# Designing a nanobody against an Aspergillus UBX protein

The target is a UBX domain-containing protein from Aspergillus, possibly just one domain of it, and the binder is a 120-residue nanobody.

Target sequence: MSDRKRVIIRFDWDKFNDVNEKVINIIREDTGTDQFIVQPSYPPVYHPPPLSEDAIEKLKALDGVQLTFPDDEE

Starting nanobody: QVQLQESGGGLVQPGGSLRLSCAASGSIFSIFLMGWYRQAPGKQREQVATIFRPGRTNYADSVKGRFTISRDNAKNTVYLQMNSLKPEDTAVYYCNAMKLGGSYRFSRSWGQGTQVTVSS

This is the structural model for those sequences.
């Protein structure tokens, strides 16, 4: 069973359209929901449920996606 | 609830132009971002253009310089001006609204789609 981490997802301004559908699909496939907390900026900031290591690695591979791990002290 | 109604699709020759419209109704104050998606047969749906406000627009690389998204706030209508159309632009085009529901939960509303066919 993989450990899950909270992650905050941000987008580069000019990559949002190319990558957003992939991000939403990764969250939905990993958590079972695409209804998560969002800060309604442009680009928006996503606060999904905790994600698996596999989902996090998929997100890290996407161009224009920045992850912050609020539970990490380092 | 938000209802979205697309119009303006059709058959056009390569190099031609079309203007799509998307009228939003219902709980429109919940919408924070609108956009256009498209889906060609056998392909995944892709996000084509988004608008937050005039001057705050963005596009997929495949359509930059050819498509322009705009908004008429008085009519709650978003437009997609499609110029220099190519056969590769053939798809069903869907209007999309990104919404905050109760407890700030993200959700999306979709129109039923309008067909754009680019063919000789």
């Amino acid at each position: 069973m993989s450990d899950r981490k909270r992650v905050i997802i941000r987008f580069d301004w000019d990559k949002f359209n190319d990558v957003n559908e992939k991000v939403i699909n990764i969250i939905r496939e990993d958590t079972g929901t695409d209804q998560f907390i969002v800060q309604p900026s442009y680009p928006p900031v996503y606060h999904p449920p905790p994600l698996s290591e596999d989902a996090i690695e998929k997100l890290k591979a996407l161009d224009g996606v920045q992850l912050t791990f609020p539970d990490d002290e380092e | 609830q938000v209802q979205l109604q697309e119009s303006g699709g059709g058959l056009v020759q390569p190099g031609g132009s079309l203007r799509l419209s998307c009228a939003a109704s219902g709980s429109i104050f919940s919408i924070f971002l609108m956009g256009w998606y498209r889906q060609a047969p056998g392909k995944q749906r892709e996000q084509v253009a988004t608008i937050f406000r005039p001057g705050r627009t963005n596009y997929a690389d495949s359509v930059k310089g050819r498509f322009t998204i705009s908004r008429d706030n008085a009519k709650n209508t978003v437009y997609l001006q499609m110029n220099s159309l190519k056969p590769e632009d053939t798809a069903v085009y869907y209007c999309n609204a990104m919404k905050l529901g109760g407890s700030y939960r993200f959700s999306r509303s979709w129109g039923q789609g309008t067909q754009v066919t680019v063919s000789s």

The site on the target includes a helical face (Trp13, Phe16, Asn17, Glu21, Ile24), a stretch running into a strand (Gln35 to Val38), and a loop bearing Pro40 and Tyr42. Numbering is sequential along each chain and follows no antibody scheme.

All structures and outcomes here are model predictions, and experiments might show something different. Each variant mutates the template, the best nanobody so far, and replaces it only if predicted to bind better.

## CDR2, CDR3 and their neighbors

Does p.Arg56Ile make the modelled binder–target association less stable? No, it is predicted to become more stable. In CDR2, Arg56 only grazes the target's Tyr42, whereas Ile56 packs against both that ring and Trp13. A compact hydrocarbon side chain probably suits these aromatic surfaces better than a long, charged one. This variant becomes the template.

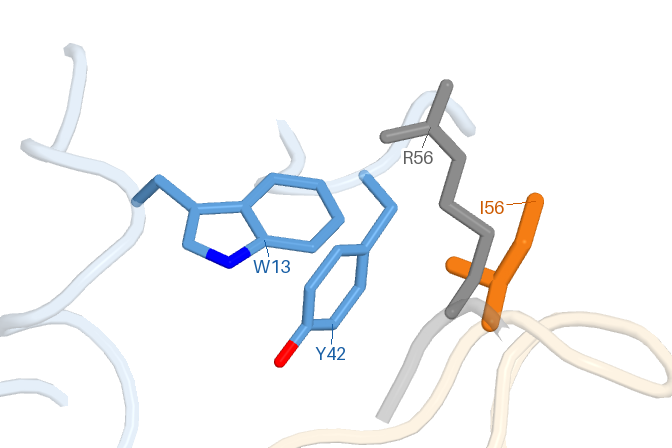
A close-up of p.Arg56Ile beside the target's Trp13 and Tyr42, with the old side chain gray, the new one orange and target residues blue. The close-ups each come from a single predicted structure, whose polar contacts are dashed; the description keeps to bonds found in a majority of the models.

If we introduce p.Pro54Gly/p.Phe106Met/p.Ser107Thr, should we expect the binder to improve? Yes, improvement is expected. Position 54 in CDR2 has no lasting contact either way. In CDR3, Met106 keeps phenylalanine's backbone hydrogen bond to the target's Phe36 and its packing on Phe36 and Val38, but loses Ile24. Thr107 rests on the target's Gln35, as serine does. These contacts don't explain the gain, and all three mutations enter the template together.

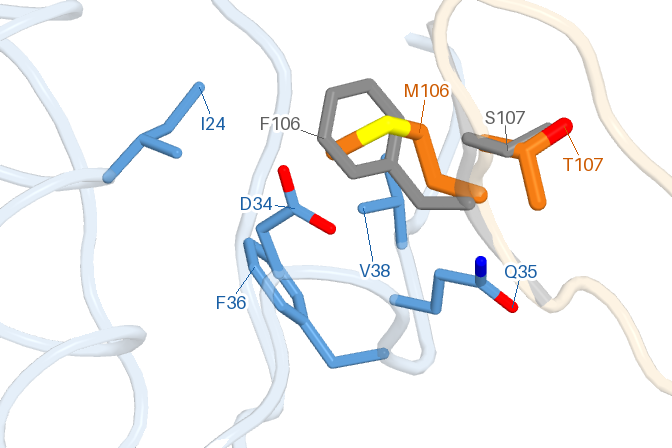
Mutations p.Phe106Met/p.Ser107Thr are shown with the target's Ile24, Gln35, Phe36 and Val38.

Is p.Met34Val/p.Lys99Val predicted to bind less well than the template? No, comparable binding is expected. Neither position, in CDR1 and CDR3 respectively, steadily touches the target before or after. Elsewhere, the binder's Tyr104 gains packing on the target's Pro40, and the binder's Thr50 loses a backbone hydrogen bond to Asn17. The template stays.

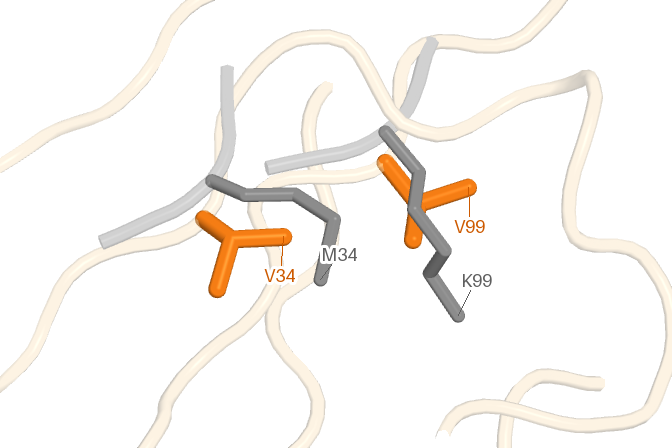
Mutations p.Met34Val/p.Lys99Val are shown with no target residue close enough to draw.

## Around the target's Pro40

Is it true that p.Phe52Ile/p.Tyr104Leu and the template are expected to bind about equally? No, the variant is predicted to bind worse. Phe52 in CDR2 covers the target's Pro40, Ser41 and Tyr42, while isoleucine reaches only Tyr42. Leu104 preserves the backbone hydrogen bond to the target's Val38. Losing the broad ring at 52 is a plausible cause, though the mutations aren't separated.

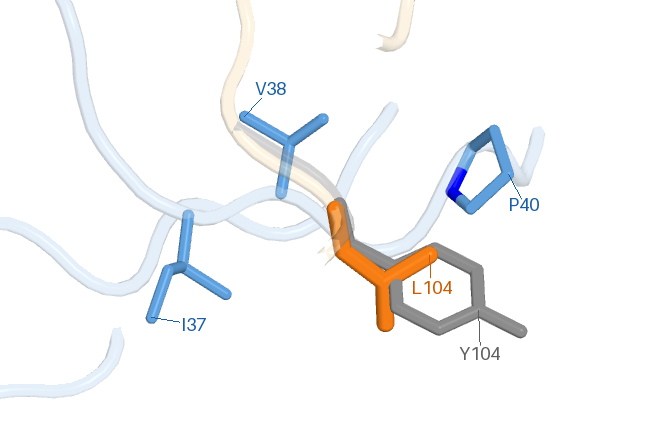
Mutation p.Tyr104Leu is shown beside the target's Ile37, Val38 and Pro40.

Does p.Arg53Ser/p.Leu100Tyr/p.Tyr104Met make the predicted association less stable? Yes, much less stable in the model. Serine gives up Arg53's faint touch on the target's Pro40, but Tyr100 packs there as leucine does. Met104 adds packing on that proline and retains the backbone bond to the target's Val38. The binder's Thr50 loses its backbone bond to Asn17, a loss that an earlier variant tolerates, so the size of the drop is unexplained.

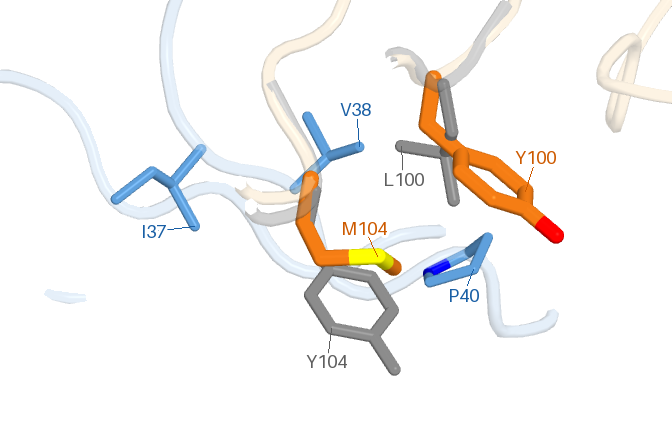
Mutations p.Leu100Tyr/p.Tyr104Met are shown with the target's Ile37, Val38 and Pro40.

Should we expect p.Phe32Tyr/p.Phe52Pro/p.Met98Phe to improve the binder? No, expect a steep decline. In the template, Phe32 of CDR1 packs on the target's Val38 and Pro40, Phe52 covers Pro40 through Tyr42, and Met98 brushes Asn20, Ile24 and Tyr46. The variant cannot be placed reliably, so its contacts are unknown. Proline removes a ring and constrains the backbone, but any of the three mutations could be responsible.

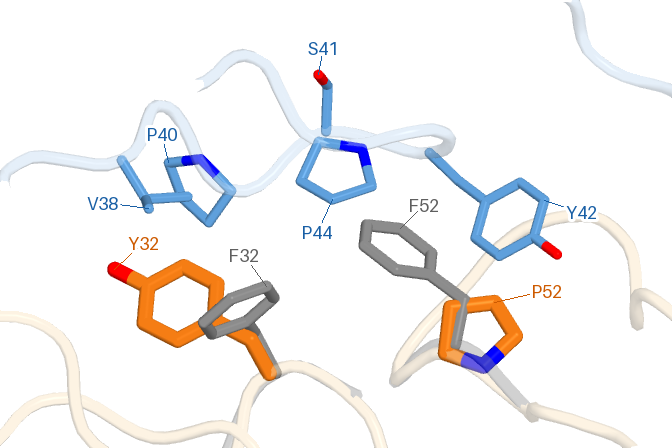
With the variant laid onto the template's pose, p.Phe32Tyr/p.Phe52Pro is shown near the target's Val38, Pro40 and Tyr42.

## The bases of CDR3 and CDR1

Is p.Met98Glu/p.Lys99Ile/p.Thr107Ser expected to bind less well than the template? Yes, weaker binding is predicted. Glu98 skims the target's Asn20, Ile24 and Tyr46 just as methionine does, position 99 stays out of contact, and Ser107 still meets Gln35. The binder's Thr50 again loses its backbone bond. A charge near the target's nonpolar Ile24 may be costly, but the contacts offer no clear answer.

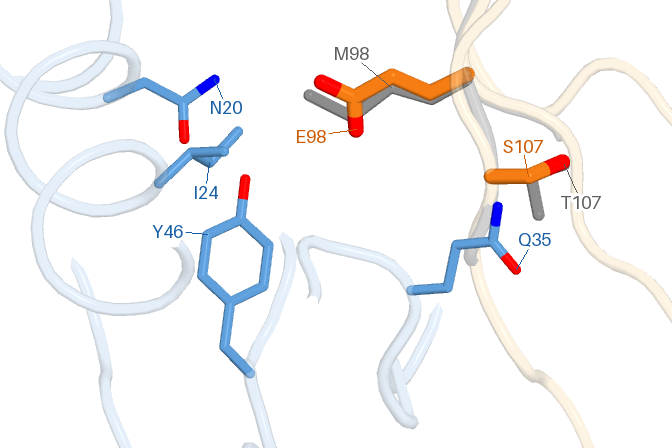
Mutations p.Met98Glu/p.Thr107Ser are shown with the target's Asn20, Ile24, Gln35 and Tyr46.

Is it true that p.Met34Val alone is expected to bind about as well as the template? Yes, the two are predicted to bind about equally. Neither methionine nor valine here makes steady contact with the target, which fits the lack of effect. The template keeps Met34.

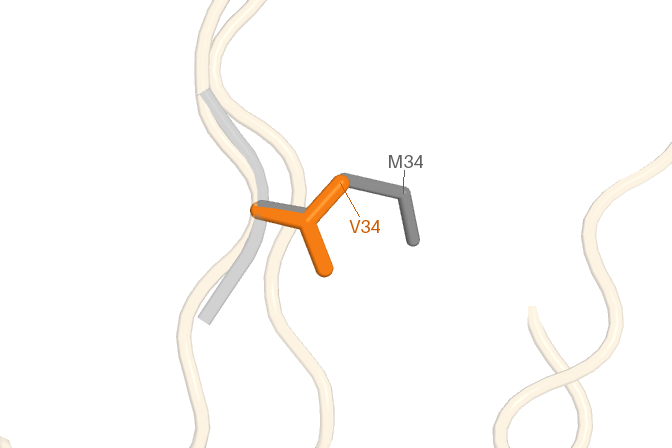
Mutation p.Met34Val is shown with no target residue within drawing range.

## Between the target's Phe16 and Tyr42

Does p.Leu33His/p.Thr50Ser make the computed association less stable? Yes, it is predicted to lose stability. Leu33 in CDR1 packs on the target's Phe16 and Tyr42, whereas the more polar histidine only grazes Phe16. Ser50 keeps a hydrogen bond to the target's Asn17 but loses threonine's backbone bond there and its bond to Tyr42. The binder's Phe52 shifts from Pro40 toward Phe16 and Pro44. Poorer nonpolar packing at 33 may contribute.

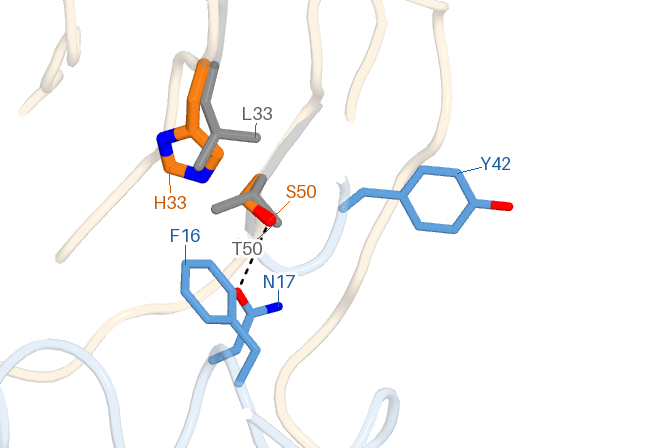
Mutations p.Leu33His/p.Thr50Ser are shown among the target's Phe16, Asn17 and Tyr42.

If we introduce p.Leu33Val/p.Asn58His/p.Tyr104Asp, should we expect improvement? No, expect a large decline. The shorter Val33 loses steady contact with the target. Asn58 in CDR2 hydrogen-bonds to the backbone of the target's Trp13 and packs on Tyr42, while histidine makes only glancing contacts. Asp104 retains the backbone bond to the target's Val38. Losses at 33 and 58 could both matter.

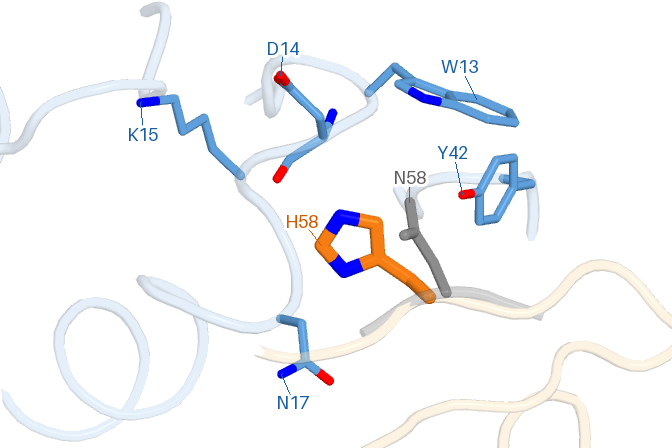
Mutation p.Asn58His is shown near the target's Trp13, Asn17 and Tyr42.

Is p.Leu33Tyr/p.Leu100Tyr predicted to bind less well? Yes, far weaker binding is expected. Tyr33 keeps packing on the target's Phe16, leaves Tyr42 and adds a hydrogen bond to Asn20. Tyr100 still lies on the target's Pro40. The larger rings may fit poorly. Both variants with Tyr100 fare badly, though neither isolates it.

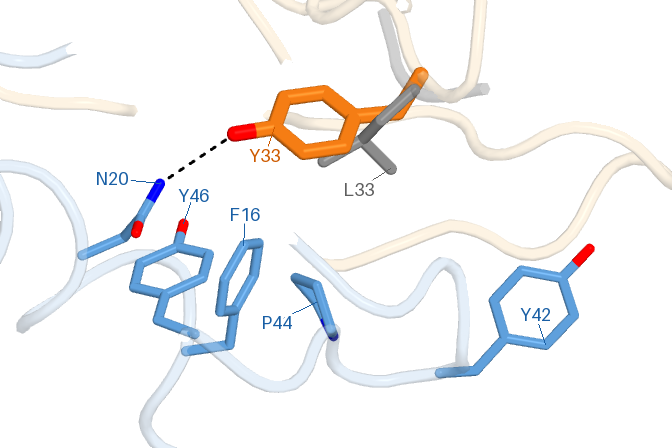
Mutation p.Leu33Tyr is shown beside the target's Phe16, Asn20 and Tyr42.

## CDR3 along the target's strand

Is it true that p.Ser103Gly and the template are expected to bind about equally? Yes, their predicted binding is similar. Serine and glycine both just skirt the target's Ile37, so the hydroxyl seems to contribute little. The template is unchanged.

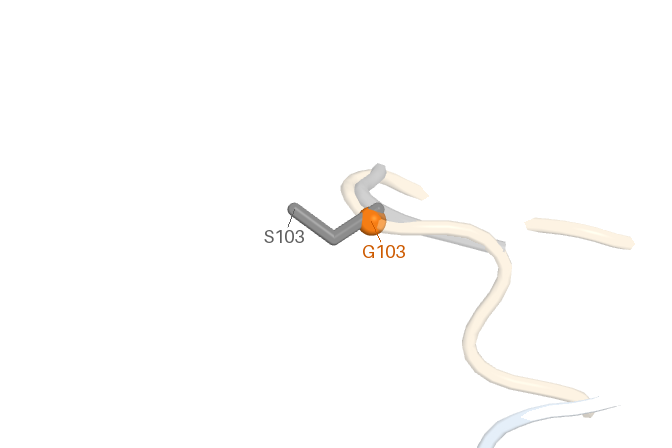
Mutation p.Ser103Gly is shown with no target residue near enough to appear.

Does p.Tyr59Trp/p.Tyr104Arg/p.Arg105Trp make the modelled association less stable? Yes, it is computed to be far less stable. Tyr59's light touch on the target's Asn17, Tyr104's backbone bond to Val38 and Arg105's packing on Gln35 all disappear, and none of the replacements finds steady contact. The binder's Ile56 also leaves Trp13. This suggests that CDR3 slips off the strand, with no single mutation clearly to blame.

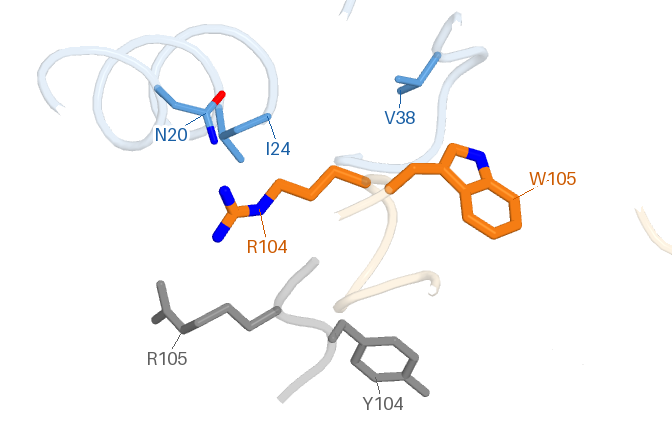
With the old binder laid onto the new pose, p.Tyr104Arg/p.Arg105Trp is shown near the target's Asn20, Ile24 and Val38.

## CDR1 and the target's helical face

Should we expect p.Leu33Met/p.Met34Val to improve the binder? Yes, improvement is expected. Met33 keeps leucine's packing on the target's Phe16 but gives up Tyr42, and Val34 stays out of contact. The binder's Phe32 trades the target's Val38 for Tyr42 and Pro44, and the binder's Phe52 gains Trp13. Thr50 loses its bond to Tyr42 and its backbone bond to Asn17, so those appear dispensable.

Because p.Met34Val alone makes little difference, Met33 probably drives the gain, perhaps because its flexible, nonpolar chain lets neighboring rings settle. Both mutations join the template.

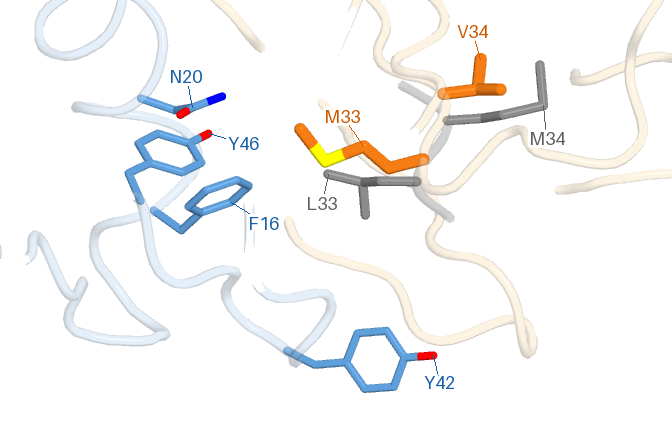
Mutations p.Leu33Met/p.Met34Val are shown with the target's Phe16, Asn20, Tyr42 and Tyr46.

Is p.Arg108Thr expected to bind less well? Yes, weaker binding is predicted. Arg108 in CDR3 forms a salt bridge with the target's Glu21 and packs on Ile24, despite the like charge of nearby Arg28. Threonine does neither and only brushes the target's Asp34. The binder's framework Arg45 picks up a salt bridge to Glu21, apparently without making up the loss.

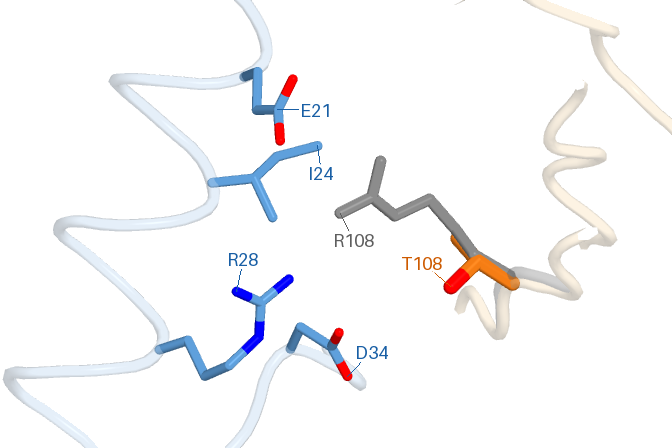
Mutation p.Arg108Thr is shown with the target's Glu21, Ile24, Arg28 and Asp34.

## Across the three loops

Is it true that p.Phe32Ile/p.Thr50Gln/p.Arg105Phe and the template are expected to bind about equally? No, the variant is predicted to bind far worse. Ile32 holds the target's Pro40 but loses Tyr42 and Pro44. Gln50 retains a hydrogen bond to the target's Asn17 and adds packing on Phe16. Phe105 swaps the target's Ile37 for Phe36 and lacks arginine's hydrogen bond to the Gln35 backbone. The lost packing and the lost bond are both plausible costs.

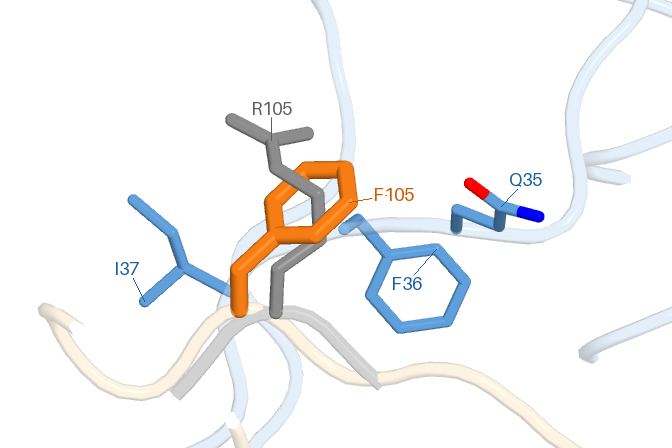
Mutation p.Arg105Phe is shown beside the target's Gln35, Phe36 and Ile37.

Does p.Asn58Tyr/p.Arg108Ser make the computed association less stable? Yes, the predicted loss is large. Tyr58 bonds to the backbone of the target's Tyr42 instead of Trp13, and the binder's positions 52, 56 and 58 all lose their packing on Trp13. Ser108, like threonine, forfeits the target's Glu21 and Ile24. The bigger drop suggests that disturbing the Trp13 patch adds to the damage.

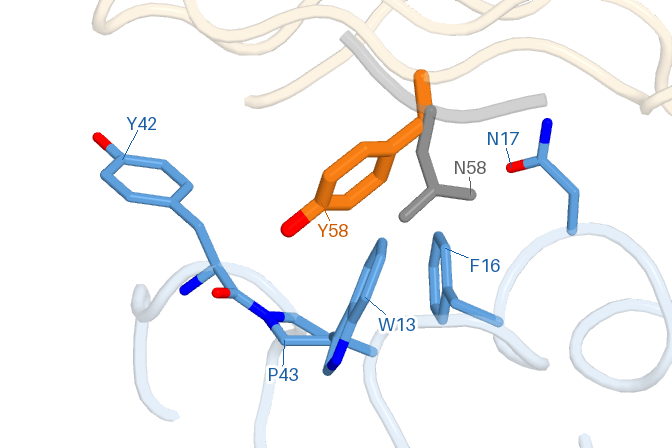
Mutation p.Asn58Tyr is shown near the target's Trp13, Phe16 and Tyr42.

If we introduce p.Arg105Gln, should we expect improvement? No, expect no meaningful change. Glutamine keeps the hydrogen bond to the target's Gln35 backbone and the packing on that residue, while exchanging Ile37 for Phe36. Hydrogen bonding seems to matter more here than charge. The template retains Arg105.

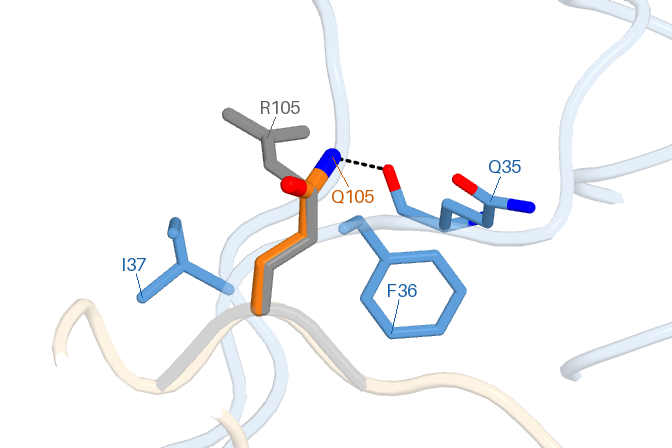
Mutation p.Arg105Gln is shown with the target's Gln35, Phe36 and Ile37.

Is p.Tyr59Ser predicted to bind less well? No, comparable binding is expected. At this edge of CDR2, either residue only just reaches the target's Asn17, so the ring appears to add little. The template stands.

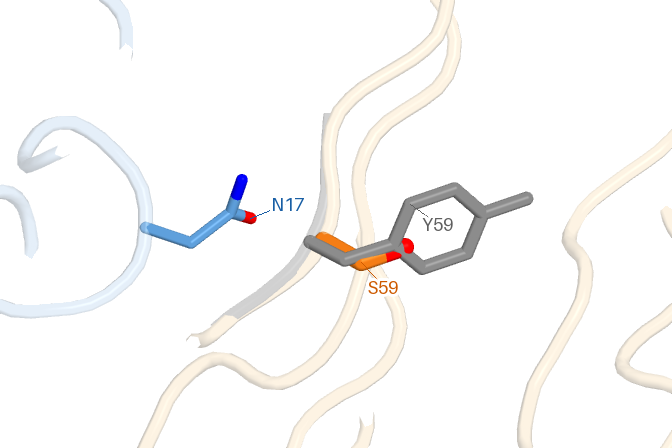
Mutation p.Tyr59Ser is shown beside the target's Asn17.

## The whole interface

The best design carries p.Leu33Met/p.Met34Val/p.Pro54Gly/p.Arg56Ile/p.Phe106Met/p.Ser107Thr. Its interface is modelled confidently, and it is predicted to bind far better than the starting nanobody.

Final sequence: QVQLQESGGGLVQPGGSLRLSCAASGSIFSIFMVGWYRQAPGKQREQVATIFRGGITNYADSVKGRFTISRDNAKNTVYLQMNSLKPEDTAVYYCNAMKLGGSYRMTRSWGQGTQVTVSS

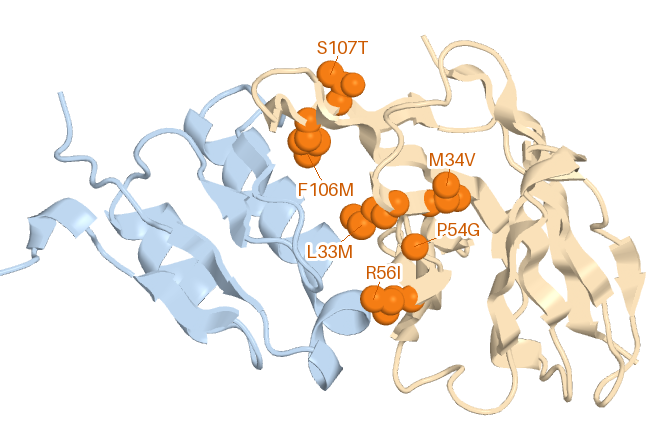
The final complex shows the target in pale blue, the binder in pale orange and the side chains that differ from the start as orange spheres.

The predictions favor nonpolar coverage of the target's Trp13, Phe16, Pro40 and Tyr42. The binder supplies it with phenylalanine rings at 32 and 52, flexible methionine at 33, compact isoleucine at 56 and leucine at 100.

They also favor keeping CDR3 against the target's strand, with backbone bonds from the binder's 104 and 106 to Val38 and Phe36. In the final model, Met106 also packs on the target's Ile24. Among the binder's polar residues, the preference is for Asn58 bonding to the Trp13 backbone, arginine or glutamine at 105 bonding to the Gln35 backbone, and Arg108 reaching Glu21.

The binder's positions 34, 59 and 103 tolerate the smaller residues tried. The clearest thing to avoid is a short, uncharged side chain at 108. On evidence from combined mutations only, the predictions also discourage removing the rings at 32 or 52, putting histidine, valine or tyrosine at 33, and placing aromatic side chains at 58, 100 or 105.